# Antibody Fv variants against an anti-sigma-factor antagonist

Target, an anti-sigma-factor antagonist from Alphaproteobacteria: MKYRFDERGDTLYVNVSDVLTFEDHEVFNPVIQEIEDGPAANVVVDLQELKTVDSAGIGLLLLANDRAKKKGKSFKISNLQGHVAVVAELFKFDQLVDVIN

Starting Fv (its residues prefixed VH or VL and numbered sequentially along each chain): VH: EVQLLESGGGLVQPGGSLRLSCAASGFTSDEYLLSWVRQAPGKGLEWVSSINVLGGNTYYADSVKGRFTISRDNSKNTLYLQMNSLRAEDTAVYYCARIPVLFSESEDGMDVWGQGTTVTVSS VL: QAVLTQPASLSASPGASASLTCTLRSGINVGYEEIYWYQQKPGSPPQYLLRYLSDSNKQQGSGVPSRFSGSKDASANAGILLISGLQSEDEADYYCMILHKLHAVFGGGTKLTVL

All structures and binding outcomes were computed, and none was tested experimentally.

## Trial 1

When VH V101M and VL Y32S were introduced into the starting design, predicted binding declined sharply. VH V101 had packed against target V86, V87 and L90. VL Y32 had covered E49, L50, K51 and Q81 and hydrogen-bonded to the Q48 and H83 backbones. The variant could not be placed reliably, so crowding by methionine and loss of the ring were only possible explanations. The start remained the working design.

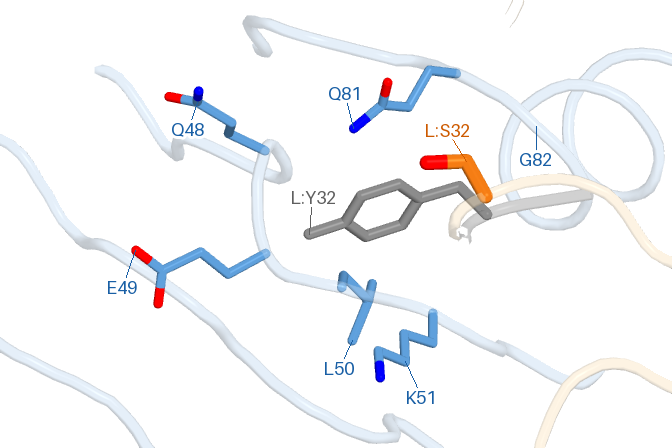
VL Y32S laid onto the earlier pose beside target Q48, E49, L50, K51, Q81 and G82 (old side chain gray, new orange, target blue). Here and below, any dashes link polar atoms that lie close in one sampled model; the description keeps to bonds found in a majority of the models.

## Trial 2

Flag on VH G55T with VL G31E: a large predicted affinity gain. VH T55 packed against target K92, replacing glycine's backbone hydrogen bond. VL residue 31 only grazed K51 in either form, and VL E34 lost its hydrogen bond to H83. Added packing or a negative charge near K51 may have helped. Both mutations entered the working design.

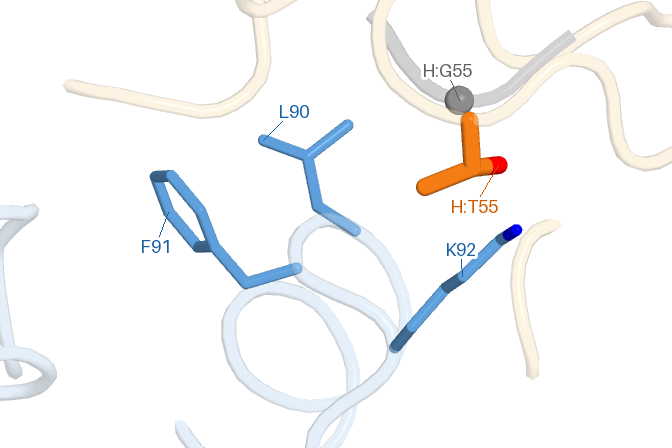
VH G55T with target L90, F91 and K92.

## Trial 3

VH L54I with VL E34V probably left the modelled Fv binding more tightly. VH I54 kept leucine's contact with target F91 and added L90, while VL V34 packed against H83, which glutamate had only brushed. Either branched, nonpolar side chain may have fitted this helical surface better, although VH V101 lost V86 and VL L53 lost H83. Both mutations were carried forward.

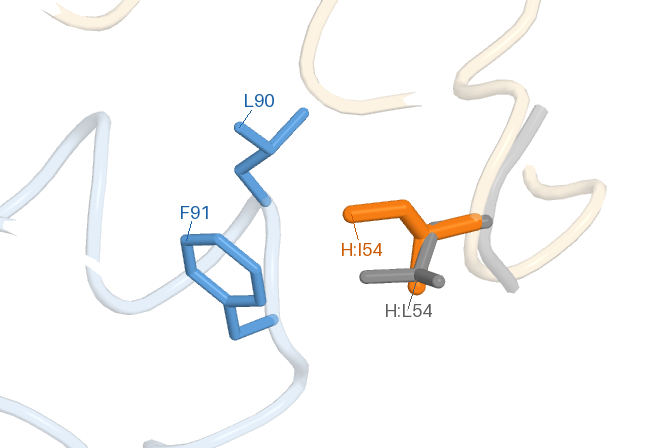
VH L54I with target L90 and F91.

## Trial 4

For the VH N52F and VL K101P variant, predicted binding deteriorated. Phenylalanine still touched target L90 but could not reproduce asparagine's hydrogen bond to its backbone, a plausible cost. VH E31 and VH I54 also lost F91, and VH V101 traded V87 for V86. VL residue 101 stayed peripheral. Neither mutation was kept.

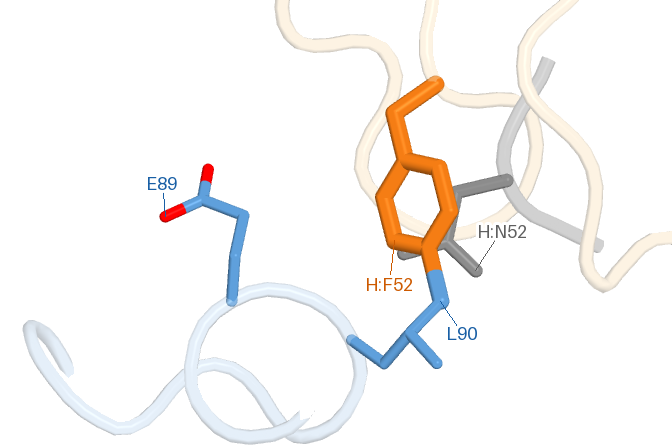
VH N52F with target E89 and L90.

## Trial 5

The result for VH Y59K with VL L99A: much worse predicted binding. VH K59 formed a salt bridge with target E89, replacing tyrosine's hydrogen bond and packing. VL A99 scarcely reached V86, where leucine had rested, though VH V101 regained that residue. Charge pairing apparently did not offset the lost packing, and the pair was dropped.

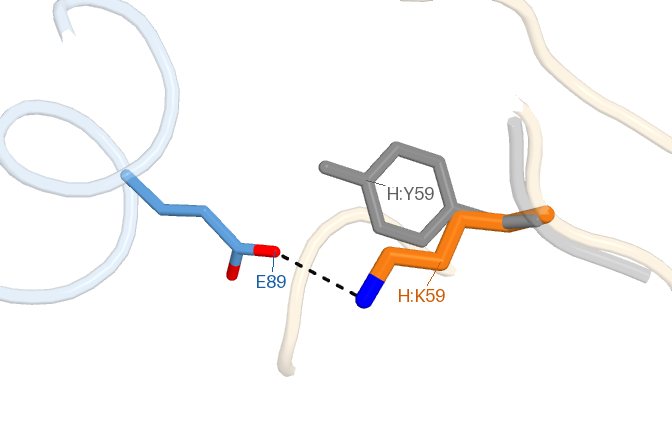
VH Y59K with target E89.

## Trial 6

When VH L102F and VL L102H were introduced into the working design, computed binding fell steeply. The VH leucine had rested against target V87 and F91, and the VL leucine against V86 and E89. Rigid rings may have fitted poorly, but no dependable pose emerged to show this. Both leucines stayed.

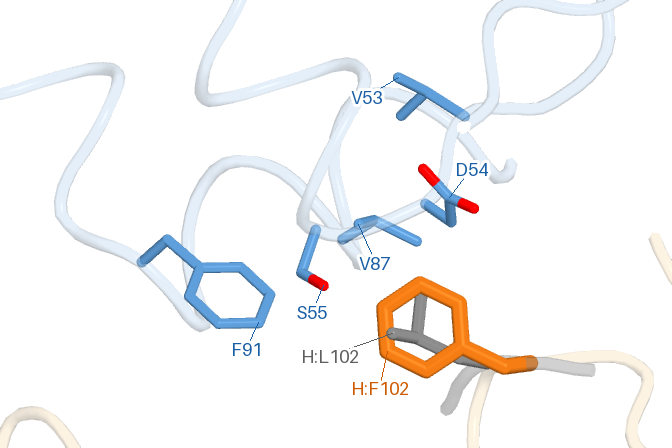
VH L102F with target V53, D54, S55, V87 and F91.

## Trial 7

Flag on VH L102H with VL Y32W: a large predicted affinity loss. The more polar VH H102 gave up target V87 and F91 and found no stable partner. VL W32 kept Q81 and the backbone bond to H83 but lost E49, L50 and K51, suggesting that a larger ring was no substitute for tyrosine. VH E31 gained a hydrogen bond to S55. Neither mutation was retained.

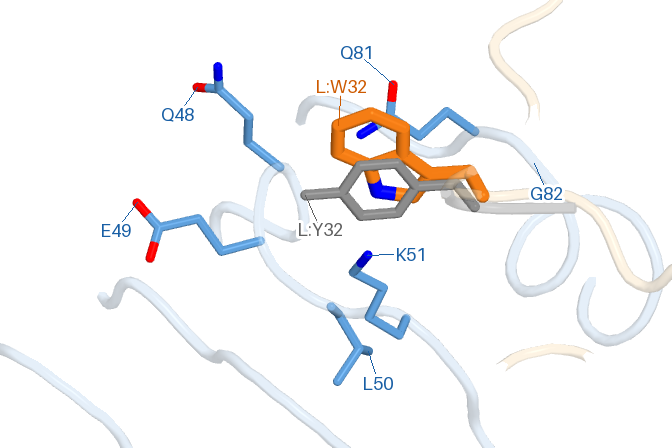
VL Y32W with target Q48, E49, L50, K51, Q81 and G82.

## Trial 8

VH N52G with the reversion VL E31G probably left the modelled Fv binding less tightly. Without a side chain, VH residue 52 lost its packing and hydrogen bond with target L90. VL residue 31 still skimmed K51, now without a complementary charge. Either loss could have mattered, and the working design stood.

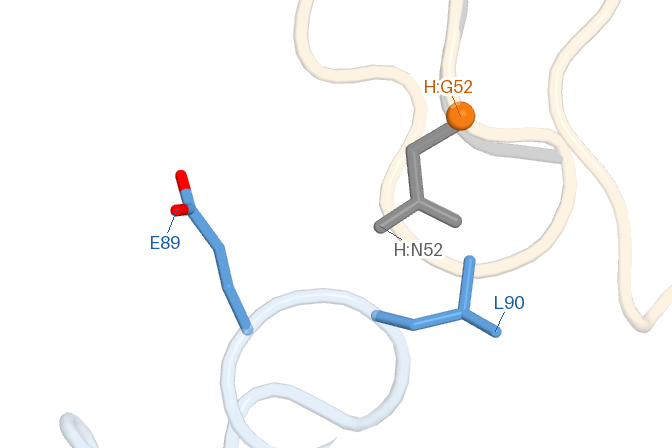
VH N52G with target E89 and L90.

## Trial 9

For the VH I54V and VH L102Y variant, predicted binding deteriorated greatly. VH V54 preserved the contacts with target L90 and F91. VH Y102 kept F91 but left V87 for D54 and L90. Meanwhile VH F103 lost H83, and VL Y32 lost E49 and L50, suggesting that the bulkier tyrosine disturbed the wider interface. The variant was set aside.

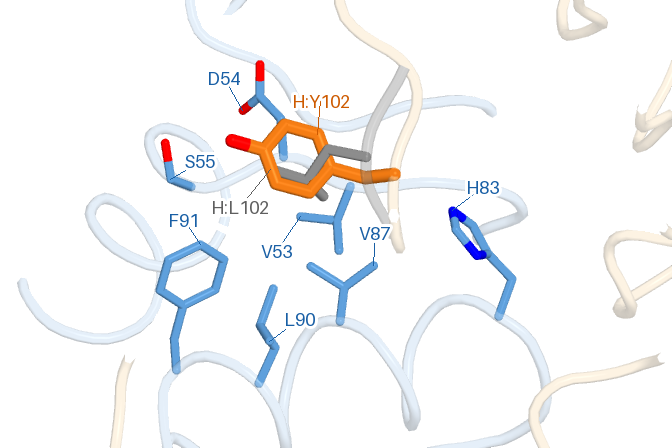
VH L102Y with target V53, D54, S55, H83, V87, L90 and F91.

## Trial 10

The result for VH Y59R with VL L102K: much weaker expected binding. VH R59 replaced tyrosine's hydrogen bond and packing at target E89 with a salt bridge. VL K102 touched E89 but lost V86, which VH V101 picked up. As in trial 5, positive charge seemed a poor trade for the original packing. Neither mutation was adopted.

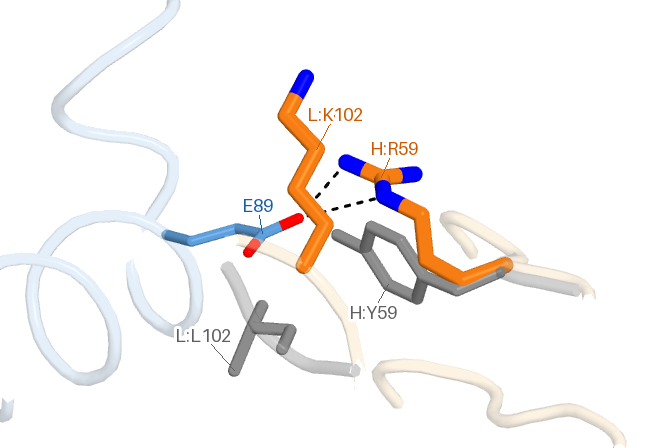
VL L102K and VH Y59R with target E89, the old binder laid onto the new pose.

## Trial 11

When VH I54F and VH V101F were introduced into the working design, predicted binding dropped sharply. VH I54 had lain against target L90 and F91, and VH V101 against V87 and L90. Phenyl rings may have been too bulky there, though the variant's placement was too uncertain to tell. Both were discarded.

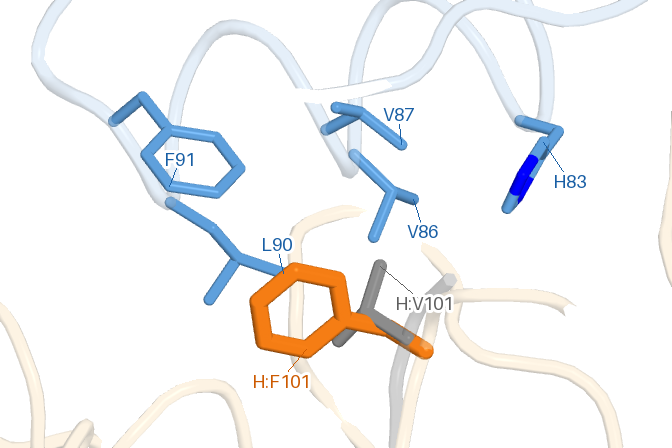
VH V101F with target H83, V86, V87, L90 and F91.

## Trial 12

Flag on VH V101A with VH L102I: a large computed affinity loss. Alanine only skimmed target H83, V86, V87 and L90, while isoleucine kept V87 but lost F91. VH Y59 also lost its hydrogen bond to E89, and VL Y32 lost E49 and L50. This nonpolar patch appeared sensitive to side-chain size or branching. The working design was unchanged.

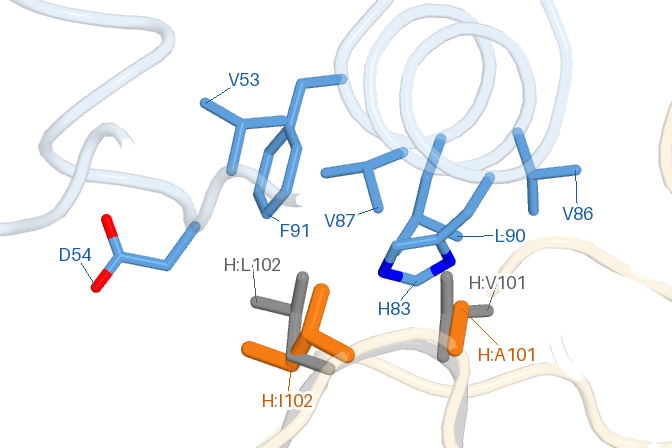
VH L102I and VH V101A with target V53, D54, H83, V86, V87, L90 and F91.

## Trial 13

The reversion VH T55G with VL E33Y probably left the modelled Fv binding less tightly. Glycine hardly reached target K92, where threonine had packed. VL Y33 gained packing against G82, but VL Y32 lost E49 and L50, and VH F103 lost H83. The missing threonine or displacement by the new ring could have been responsible. Neither mutation was kept.

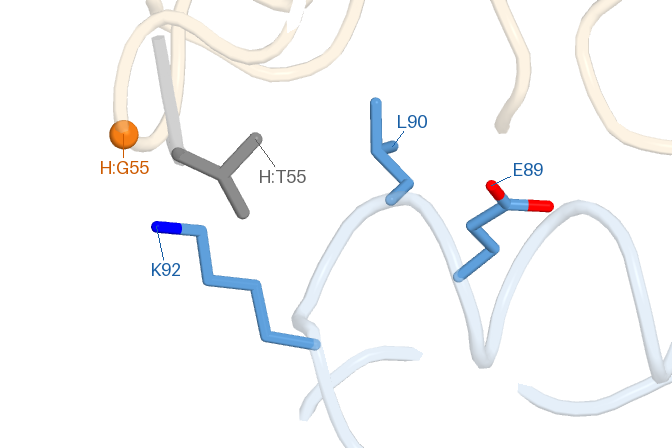
VH T55G with target E89, L90 and K92.

## Trial 14

For the VH Y59G and VL Y32A variant, predicted binding deteriorated severely. VH G59 lost hold of target E89, and VL A32 retained only the backbone bond to H83, which needs no ring. A new hydrogen bond from VH N52 to the E89 backbone apparently could not compensate. Both tyrosines stayed.

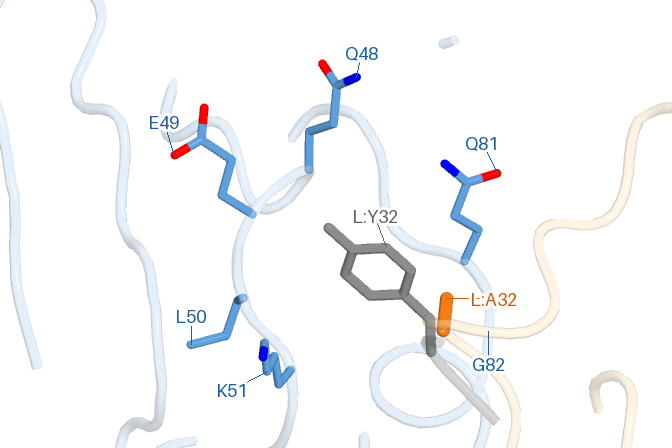
VL Y32A with target Q48, E49, L50, K51, Q81 and G82.

## Trial 15

The result for VH V101S with VL L53F: far poorer predicted binding. Valine had packed against target V87 and L90, and leucine against K51 and T52. Small, polar serine would be expected to suit its nonpolar neighbours poorly, but without a trustworthy pose the cause remained open. The pair was dropped.

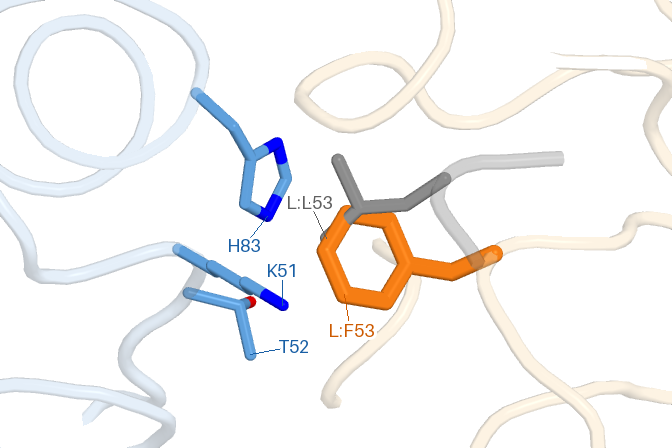
VL L53F with target K51, T52 and H83.

## Trial 16

When VL Y32I and VL E33T were introduced into the working design, predicted binding declined steeply. VL I32 touched target Q81 and G82 and kept the H83 backbone bond, but apparently lacked the reach for E49, L50 and K51. VL T33 lost glutamate's faint contacts with G82 and H83, and VL L53 lost T52. Neither mutation was carried forward.

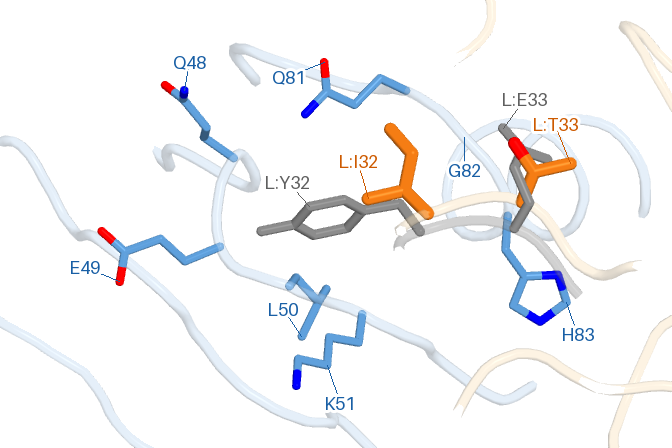
VL Y32I and VL E33T with target Q48, E49, L50, K51, Q81, G82 and H83.

## Final design

The trial 3 variant ranked highest, carrying VH L54I, VH G55T, VL G31E and VL E34V. Its interface was modelled confidently, and its predicted binding was far better than the start's.

Final sequence: VH: EVQLLESGGGLVQPGGSLRLSCAASGFTSDEYLLSWVRQAPGKGLEWVSSINVITGNTYYADSVKGRFTISRDNSKNTLYLQMNSLRAEDTAVYYCARIPVLFSESEDGMDVWGQGTTVTVSS VL: QAVLTQPASLSASPGASASLTCTLRSGINVEYEVIYWYQQKPGSPPQYLLRYLSDSNKQQGSGVPSRFSGSKDASANAGILLISGLQSEDEADYYCMILHKLHAVFGGGTKLTVL

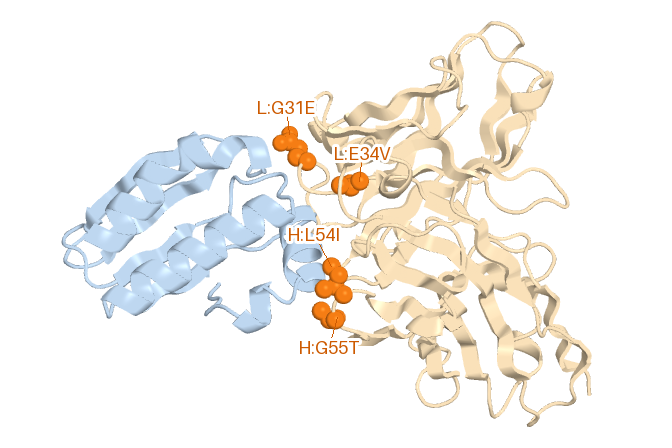
The final complex, target pale blue and binder pale orange, with side chains that differ from the start as orange spheres.

## What this target wants from a binder

Mutations came in pairs, so preferences at single positions were inferred. On the helical surface of target H83, V86, V87, L90 and F91, the predictions favored medium-sized aliphatic side chains: VH I54, VH V101, VH L102, VL V34, VL L99 and VL L102. They also favored VL Y32 spanning the loops at E49–K51 and Q81, VH Y59 both packing and hydrogen-bonding at E89, and VH N52 bonding to the L90 backbone. VH T55 against K92 and VL E31 near K51 were favored together.

The predictions disfavored variants that put rings, polar groups or alanine in place of the aliphatic contacts, replaced either tyrosine or VH N52, or traded packing for a salt bridge to E89.